A leucine on a strand of the target, a polyketide cyclase from Streptosporangiaceae, offered the binder both a backbone to hydrogen-bond with and a nonpolar side chain to lean against. Every structure and every effect on binding described here came from computation, not experiment.

Target sequence: MRTSTTIAAPASTIWAALLDIERWPDWTGTVTAAAWLDAGPTRTGRRARLTQPRLGTAEWEITEHDPERSFSWARRSAGVVTVGGHVLSPSPGGGTTLTLSIDHSGPLAGMVRLLTDRLTRRYIDTEARGLKAHCER

Starting minibinder, 64 residues: MLGVYEKFEIAERAVDNYFENGGSDVDPFVRRAVSNPRDRRQTRALARAMLRARLRERRRAAAQ

Computed backbone of the complex, before any changes:
Amino acid sequence: MRTSTTIAAPASTIWAALLDIERWPDWTGTVTAAAWLDAGPTRTGRRARLTQPRLGTAEWEITEHDPERSFSWARRSAGVVTVGGHVLSPSPGGGTTLTLSIDHSGPLAGMVRLLTDRLTRRYIDTEARGLKAHCER
Amino acid sequence: MLGVYEKFEIAERAVDNYFENGGSDVDPFVRRAVSNPRDRRQTRALARAMLRARLRERRRAAAQ
Repeated sequence: MRTSTTIAAPASTIWAALLDIERWPDWTGTVTAAAWLDAGPTRTGRRARLTQPRLGTAEWEITEHDPERSFSWARRSAGVVTVGGHVLSPSPGGGTTLTLSIDHSGPLAGMVRLLTDRLTRRYIDTEARGLKAHCER
Repeated sequence: MLGVYEKFEIAERAVDNYFENGGSDVDPFVRRAVSNPRDRRQTRALARAMLRARLRERRRAAAQ
């Protein structure tokens, strides 16, 4: 599951907003609280706690990190791994394309999709629009 | 109403209880833990699916 939007801002500006997860509630109503659990720079294995309406609180661990280009993080539970992807790429004609993704894998992935797909579609679309509005101020 | 992650946590606990108590049904655990009917149905479905996956894994290991 994916959404993309073009943002009239440099990748460095958007990247700074993405990594400042404590401020995510300021630009999206899909996150009520977020914090890094591990000190230091973002790297594979750095953990975050996010609280989201109707989902609850979960821990996400960085699984892929390429500064100012992409990061992914994963939530793990019995029978399902959920990966959230965040990709920045140059846009033709200027600006930056943001791509957000959510993917489920494992024996329970099909059930998780049935239970959550409408909600997660709304959430990633809201987050993409919110980040665009935030960075273009 | 329960958040999705809470349903997963309760379902996992129901499956753990199943194995700890000699293979009892997961449904009574979920019924005690979840009062809202829609949340209960969803959590029960998760617990049953988790149990099936874990039993499949155990059968596979036993056949080696």

That leucine was L55. The binder's first helix met it through V4 and Y5 and reached the target's A78 loop through E12, while its third helix lay against the target's helical L108, M111 and L115. All mutations were in the binder, each mutant being built on the best design so far, the working design.

## Mutant 1: positions 3 and 53

G to A at position 3, with A to V at position 53, gave a stronger predicted binder and became the working design. Loop residue A3 only grazed target R54, L55 and G56, while V53, in the third helix, turned a glancing contact with target P107 into packing. Added nonpolar contact plausibly helped, though neither mutation was tested alone.

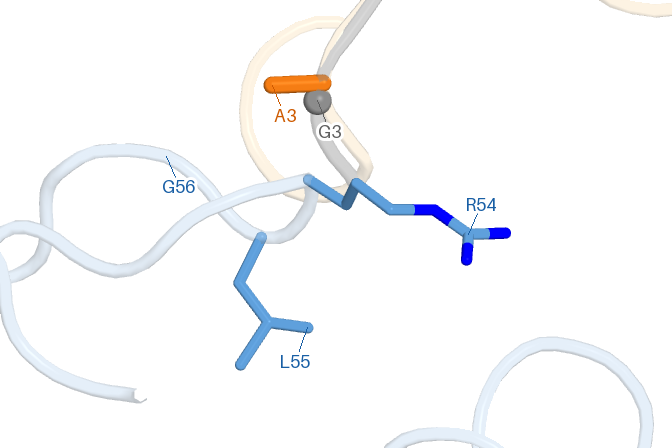
G to A at position 3 beside target R54, L55 and G56, with the old side chain gray, the new orange and target residues blue. These views use one predicted model apiece and draw its polar contacts as dashes; the discussion ignores those that don't recur across predictions.

## Mutant 2: position 12

E to F at position 12 performed far worse than the working design in the prediction. The ring still rested against target A78 but could not replace glutamate's hydrogen bond to that backbone, a likely cause. Binder Q42 and M50 also lost their packing against target L115 and A78, respectively.

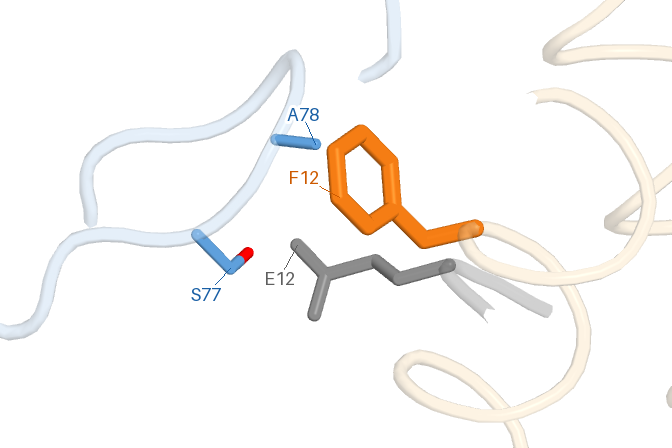
E to F at position 12, near target S77 and A78.

## Mutant 3: position 49

With A to G at position 49, modelled engagement of the target intensified, and the mutation was kept. This third-helix residue gave up packing against target M111 and merely brushed L108, while binder F8 gained contact with target R75. Removing a methyl group may have let the helices settle differently.

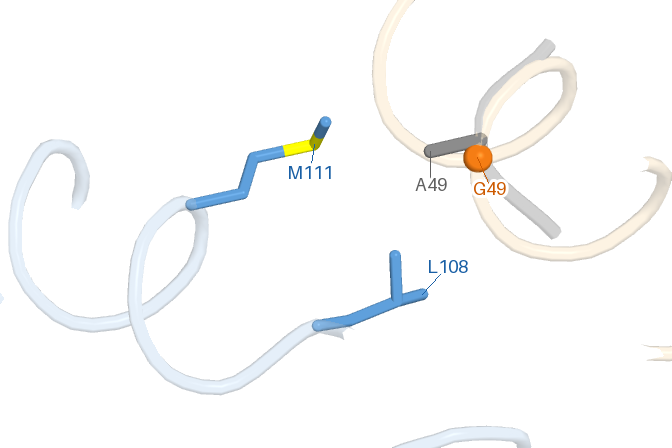
A to G at position 49, near target L108 and M111.

## Mutant 4: positions 4 and 9

For V to F at position 4 with E to D at position 9, predicted binding worsened. F4 extended valine's packing from target L55 to V112, L115 and T116, and binder F8 shifted from target R75 to V80. Position 9 had no stable contact in either form. The neighbouring phenylalanines may have competed for room, but aspartate, a poorer helix former, could also have been responsible.

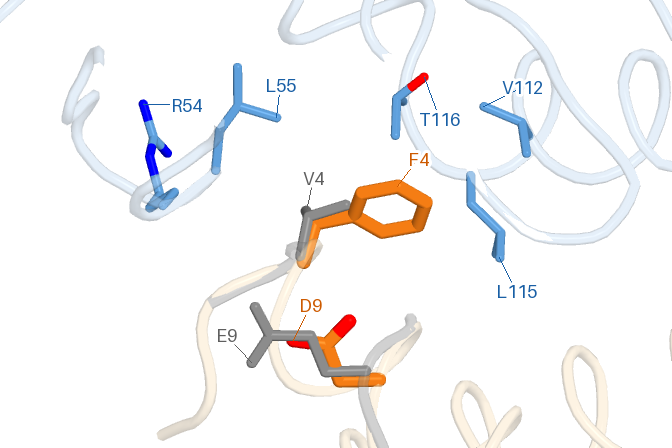
V to F at position 4 and E to D at position 9, with target L55, V112, L115 and T116.

## Mutant 5: position 8

F to M at position 8 was computed to perform on par with the working design and was not adopted. Methionine kept the contact with target R75 but lost V112, while binder V4 picked up target T116. An aromatic ring seemed dispensable at this first-helix position.

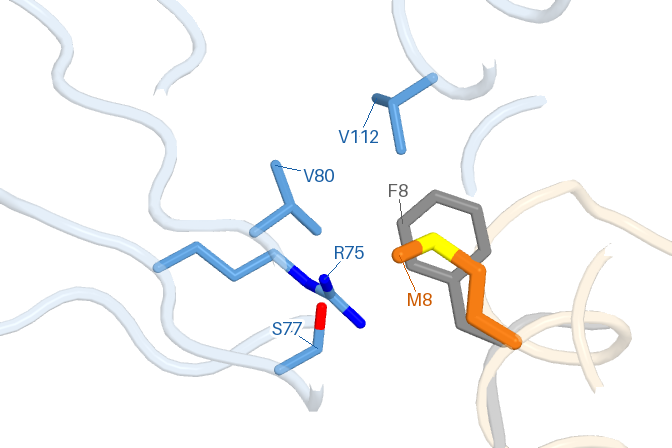
F to M at position 8, among target R75, S77, V80 and V112.

## Mutant 6: positions 5 and 12

Y to V at position 5, with E to V at position 12, made a far weaker predicted binder. V5 kept the backbone hydrogen bond to target L55 but lost tyrosine's packing across L55, G56, A58 and R75. V12 lost the hydrogen bond to target A78 and scarcely reached it. Either loss could explain the decline.

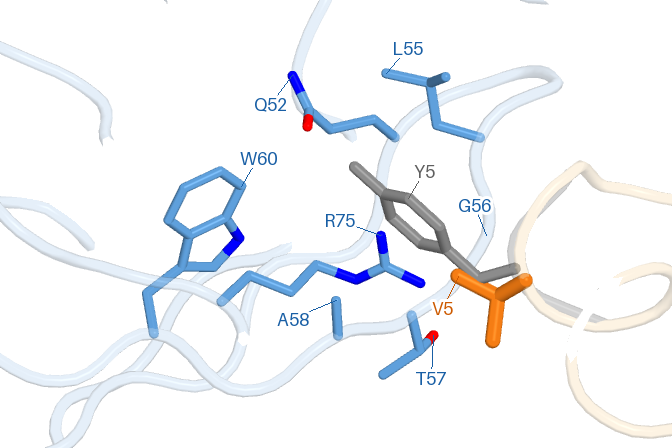
Y to V at position 5, beside target L55, G56, A58 and R75.

## Mutant 7: positions 4 and 5

The mutant with V to T at position 4 and Y to L at position 5 was predicted to perform far worse than the working design. T4 added a hydrogen bond to target R54's backbone but lost the backbone pairing with L55. L5 touched the same target residues as tyrosine had. Altered pairing or the loss of a flat ring may have mattered.

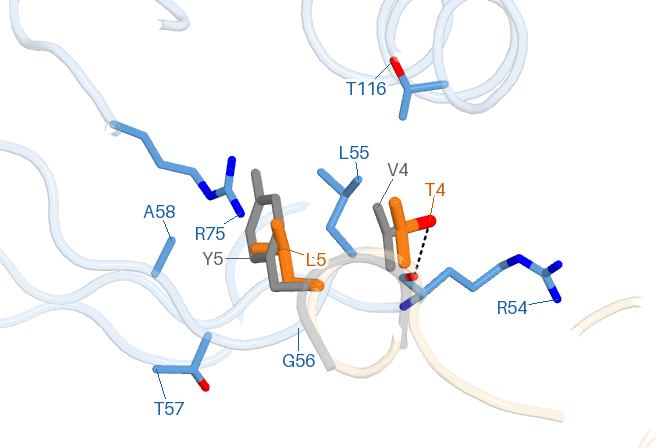
V to T at position 4 and Y to L at position 5, with target R54, L55, G56, A58 and R75.

## Mutant 8: positions 3 and 46

With A to I at position 3 and L to Q at position 46, predicted engagement waned sharply. The binder could not be placed reliably, leaving its new contacts unknown. L46 had lain against target M111 and L115, a greasy patch that would presumably suit a polar amide poorly, though added bulk at position 3 might also have hurt.

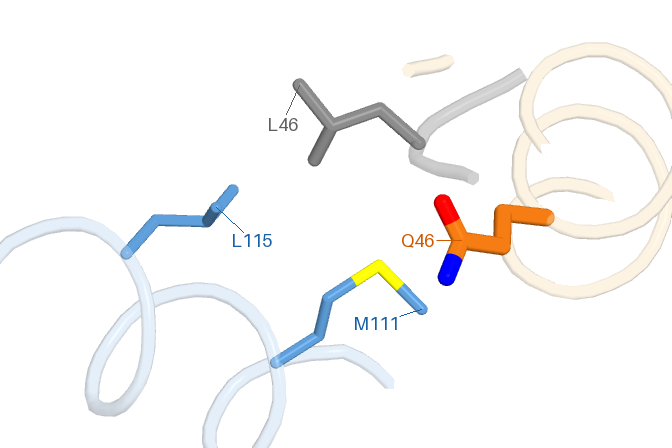
L to Q at position 46, laid onto the earlier design's pose beside target M111 and L115.

## Mutant 9: positions 8 and 36

For F to M at position 8 with N to D at position 36, computed binding held, and the working design stayed. M8 only skimmed target R75 and V112, where phenylalanine had packed, and binder V4 again gained target T116, perhaps compensating. Loop position 36 made no lasting contact before or after.

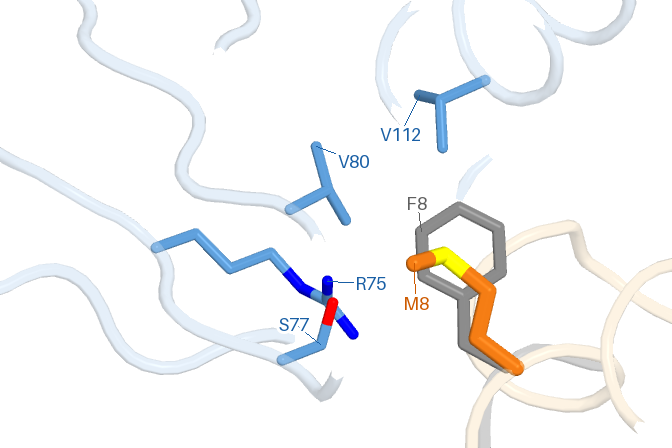
F to M at position 8, near target R75, S77, V80 and V112.

## Mutant 10: positions 3 and 12

A to V at position 3, with E to A at position 12, fared far worse than the working design in the model. V3 sat more closely against target R54, L55 and G56, but A12 lost glutamate's hold on target S77 and A78, and binder F8 left target R75. Losing the loop hydrogen bond probably outweighed any gain, although the mutations were not separated.

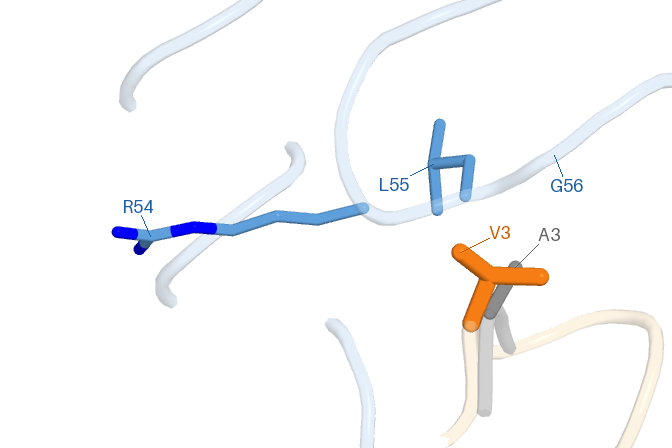
A to V at position 3, beside target R54, L55 and G56.

## Mutant 11: positions 4 and 8

V to F at position 4, with F to M at position 8, produced a stronger predicted binder, and both were carried forward. F4 kept the backbone bonds to target R54 and L55 and bridged from L55 to V112, L115 and T116, while M8 made only light contact. Since M8 alone had been neutral, the gain pointed to F4, whose ring may have needed a flexible neighbour that mutant 4 lacked.

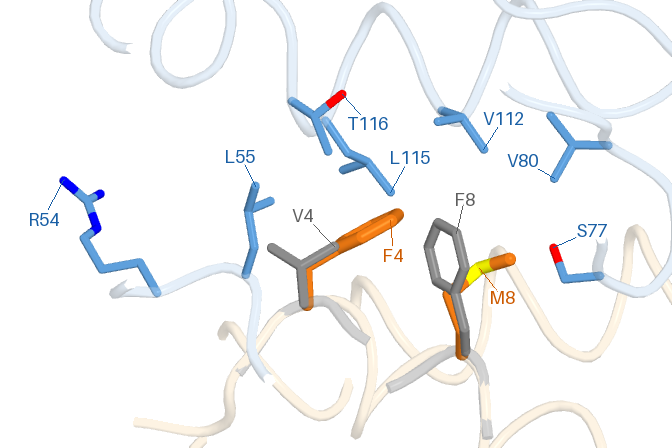
V to F at position 4 and F to M at position 8, with target L55, V80, V112, L115 and T116.

## Mutant 12: positions 8 and 43

M to F at position 8, with T to V at position 43, was predicted to perform worse than the new working design. The restored ring pressed against target S77, V80 and V112, while position 43 formed no steady contact either way. As in mutant 4, crowding between F4 and F8 was plausible, but a second mutation again clouded the inference.

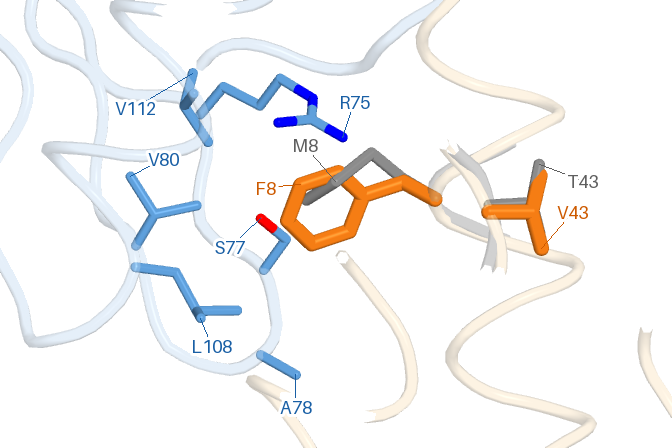
M to F at position 8 and T to V at position 43, with target S77, V80 and V112.

## Mutant 13: positions 5 and 46

With Y to A at position 5 and L to I at position 46, modelled engagement waned. Of tyrosine's broad footprint, A5 kept packing only against target G56, and binder F4 lost its backbone bond to target L55. I46 preserved leucine's contacts with target M111 and L115, making the missing ring the likelier cause.

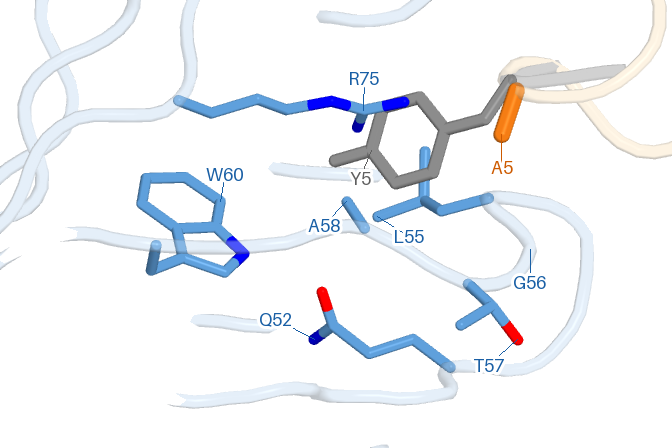
Y to A at position 5, near target L55, G56, T57, A58 and R75.

## Mutant 14: positions 5 and 46

For Y to F at position 5 with L to T at position 46, predicted binding worsened greatly. F5 retained tyrosine's contacts, but the smaller, more polar T46 lost target L115. Binder Q42, A45 and M50 also shed contacts, although V53 gained target L108. This suggested a disturbed third helix, without excluding a role for tyrosine's hydroxyl.

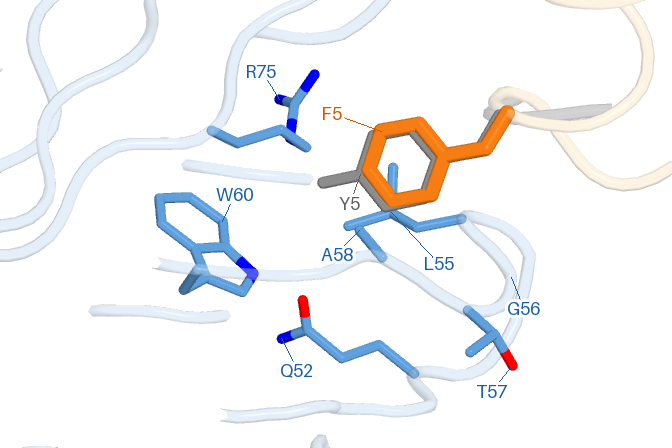
Y to F at position 5, near target L55, G56, T57, A58 and R75.

## Mutant 15: positions 4 and 46

F to D at position 4, with L to F at position 46, was computed to perform far worse than the working design. No dependable arrangement emerged. Aspartate would put a charge where F4 had met target L55, V112 and L115, and a ring at position 46 might crowd target M111, but both explanations remained conjecture.

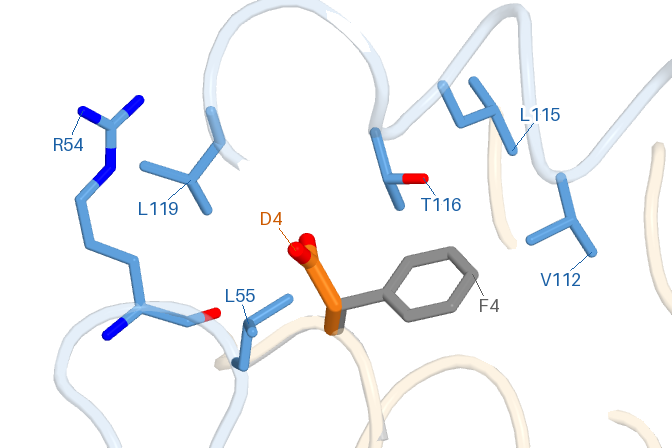
F to D at position 4, laid onto the earlier design's pose near target L55, V112, L115 and T116.

## Mutant 16: positions 4 and 12

F to Y at position 4, with E to R at position 12, was expected to be a far weaker binder. Its placement was too uncertain to assign contacts. Arginine may have broken glutamate's hydrogen bond to target A78, or the added hydroxyl may have suited F4's largely nonpolar surroundings poorly.

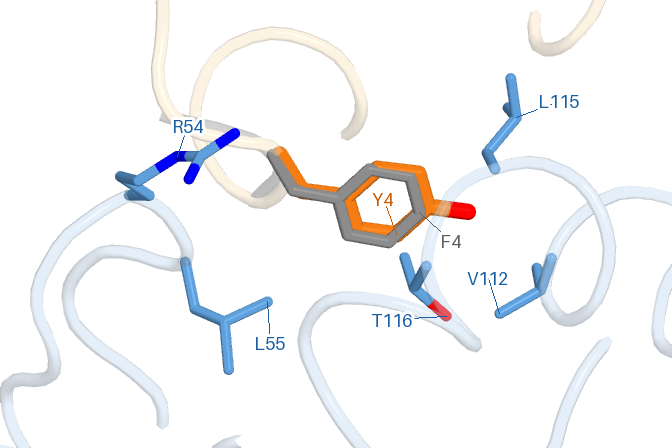
F to Y at position 4, laid onto the earlier design's pose near target L55, V112, L115 and T116.

## Mutant 17: position 62

A to G at position 62 performed on par with the working design in the prediction and was not kept. Neither residue, near the end of the third helix, made sustained contact with the target.

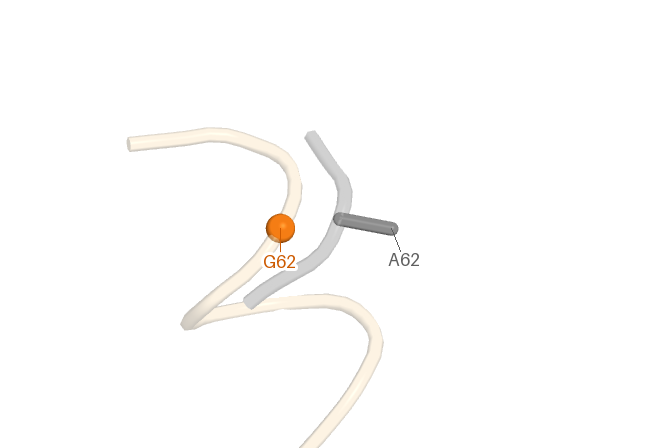
A to G at position 62, with no target residue close enough to draw.

## Mutant 18: position 5

With Y to H at position 5, predicted engagement fell steeply. H5 lay against target R54, L55 and G56, abandoning T57, A58 and R75. Binder positions 4 and 5 both lost their backbone bonds to target L55, and E12 lost its bond to target A78. The smaller, more polar ring apparently failed to keep the first helix seated.

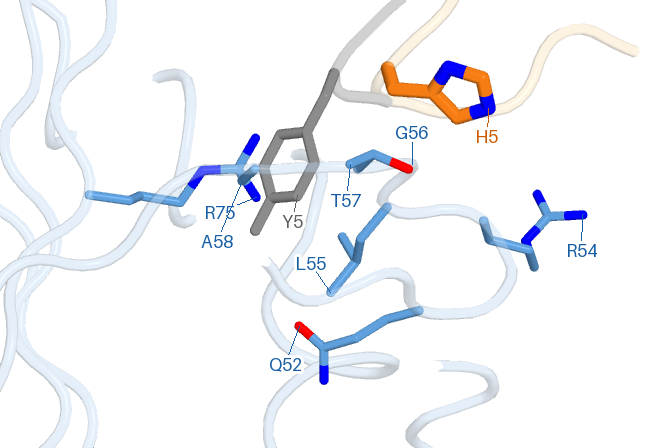
Y to H at position 5, among target R54, L55, G56, T57, A58 and R75.

## Mutant 19: positions 3 and 46

For A to L at position 3 with L to R at position 46, computed binding worsened greatly. The model gave no trustworthy complex. A charge facing target M111 and L115 was a plausible cause but, as in mutant 8, could not be separated from a bulkier position 3.

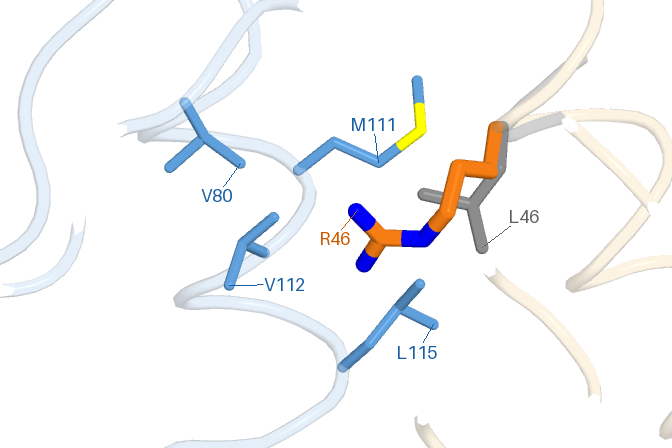
L to R at position 46, laid onto the earlier design's pose near target M111, V112 and L115.

## What the predictions favored

The best design was mutant 11, predicted to bind far better than the start: MLAFYEKMEIAERAVDNYFENGGSDVDPFVRRAVSNPRDRRQTRALARGMLRVRLRERRRAAAQ

It carried G to A at position 3, V to F at position 4, F to M at position 8, A to G at position 49 and A to V at position 53.

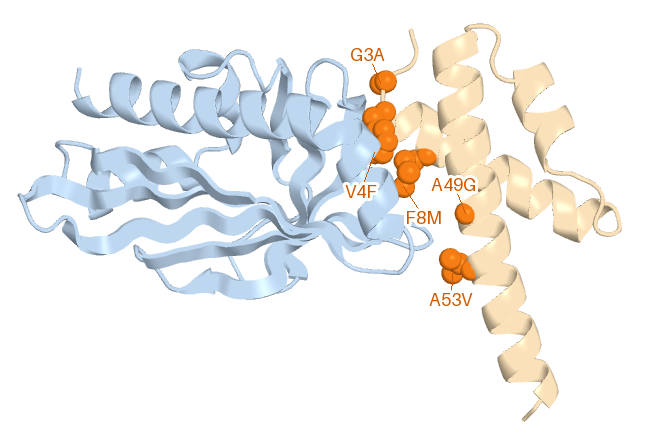
The final complex, with the target pale blue, the binder pale orange and side chains that differ from the start as orange spheres.

On the binder's first helix, the predictions favored backbone pairing with target R54 and L55, phenylalanine at position 4 reaching the target helix, and tyrosine at position 5 spanning the strand surface to R75. Flexible methionine suited position 8 beside F4, and glutamate at position 12 supplied the hydrogen bond to target A78. On the third helix, they favored leucine at position 46 against target M111 and L115, glycine at position 49 and, less certainly, valine at position 53 against target P107. Binder Q42, A45 and M50 added packing but were never varied.

The predictions argued against replacing Y5 or E12 and, from combined mutations only, against pairing F4 with F8, enlarging position 3 beyond alanine, or putting polar or charged side chains at positions 4 and 46.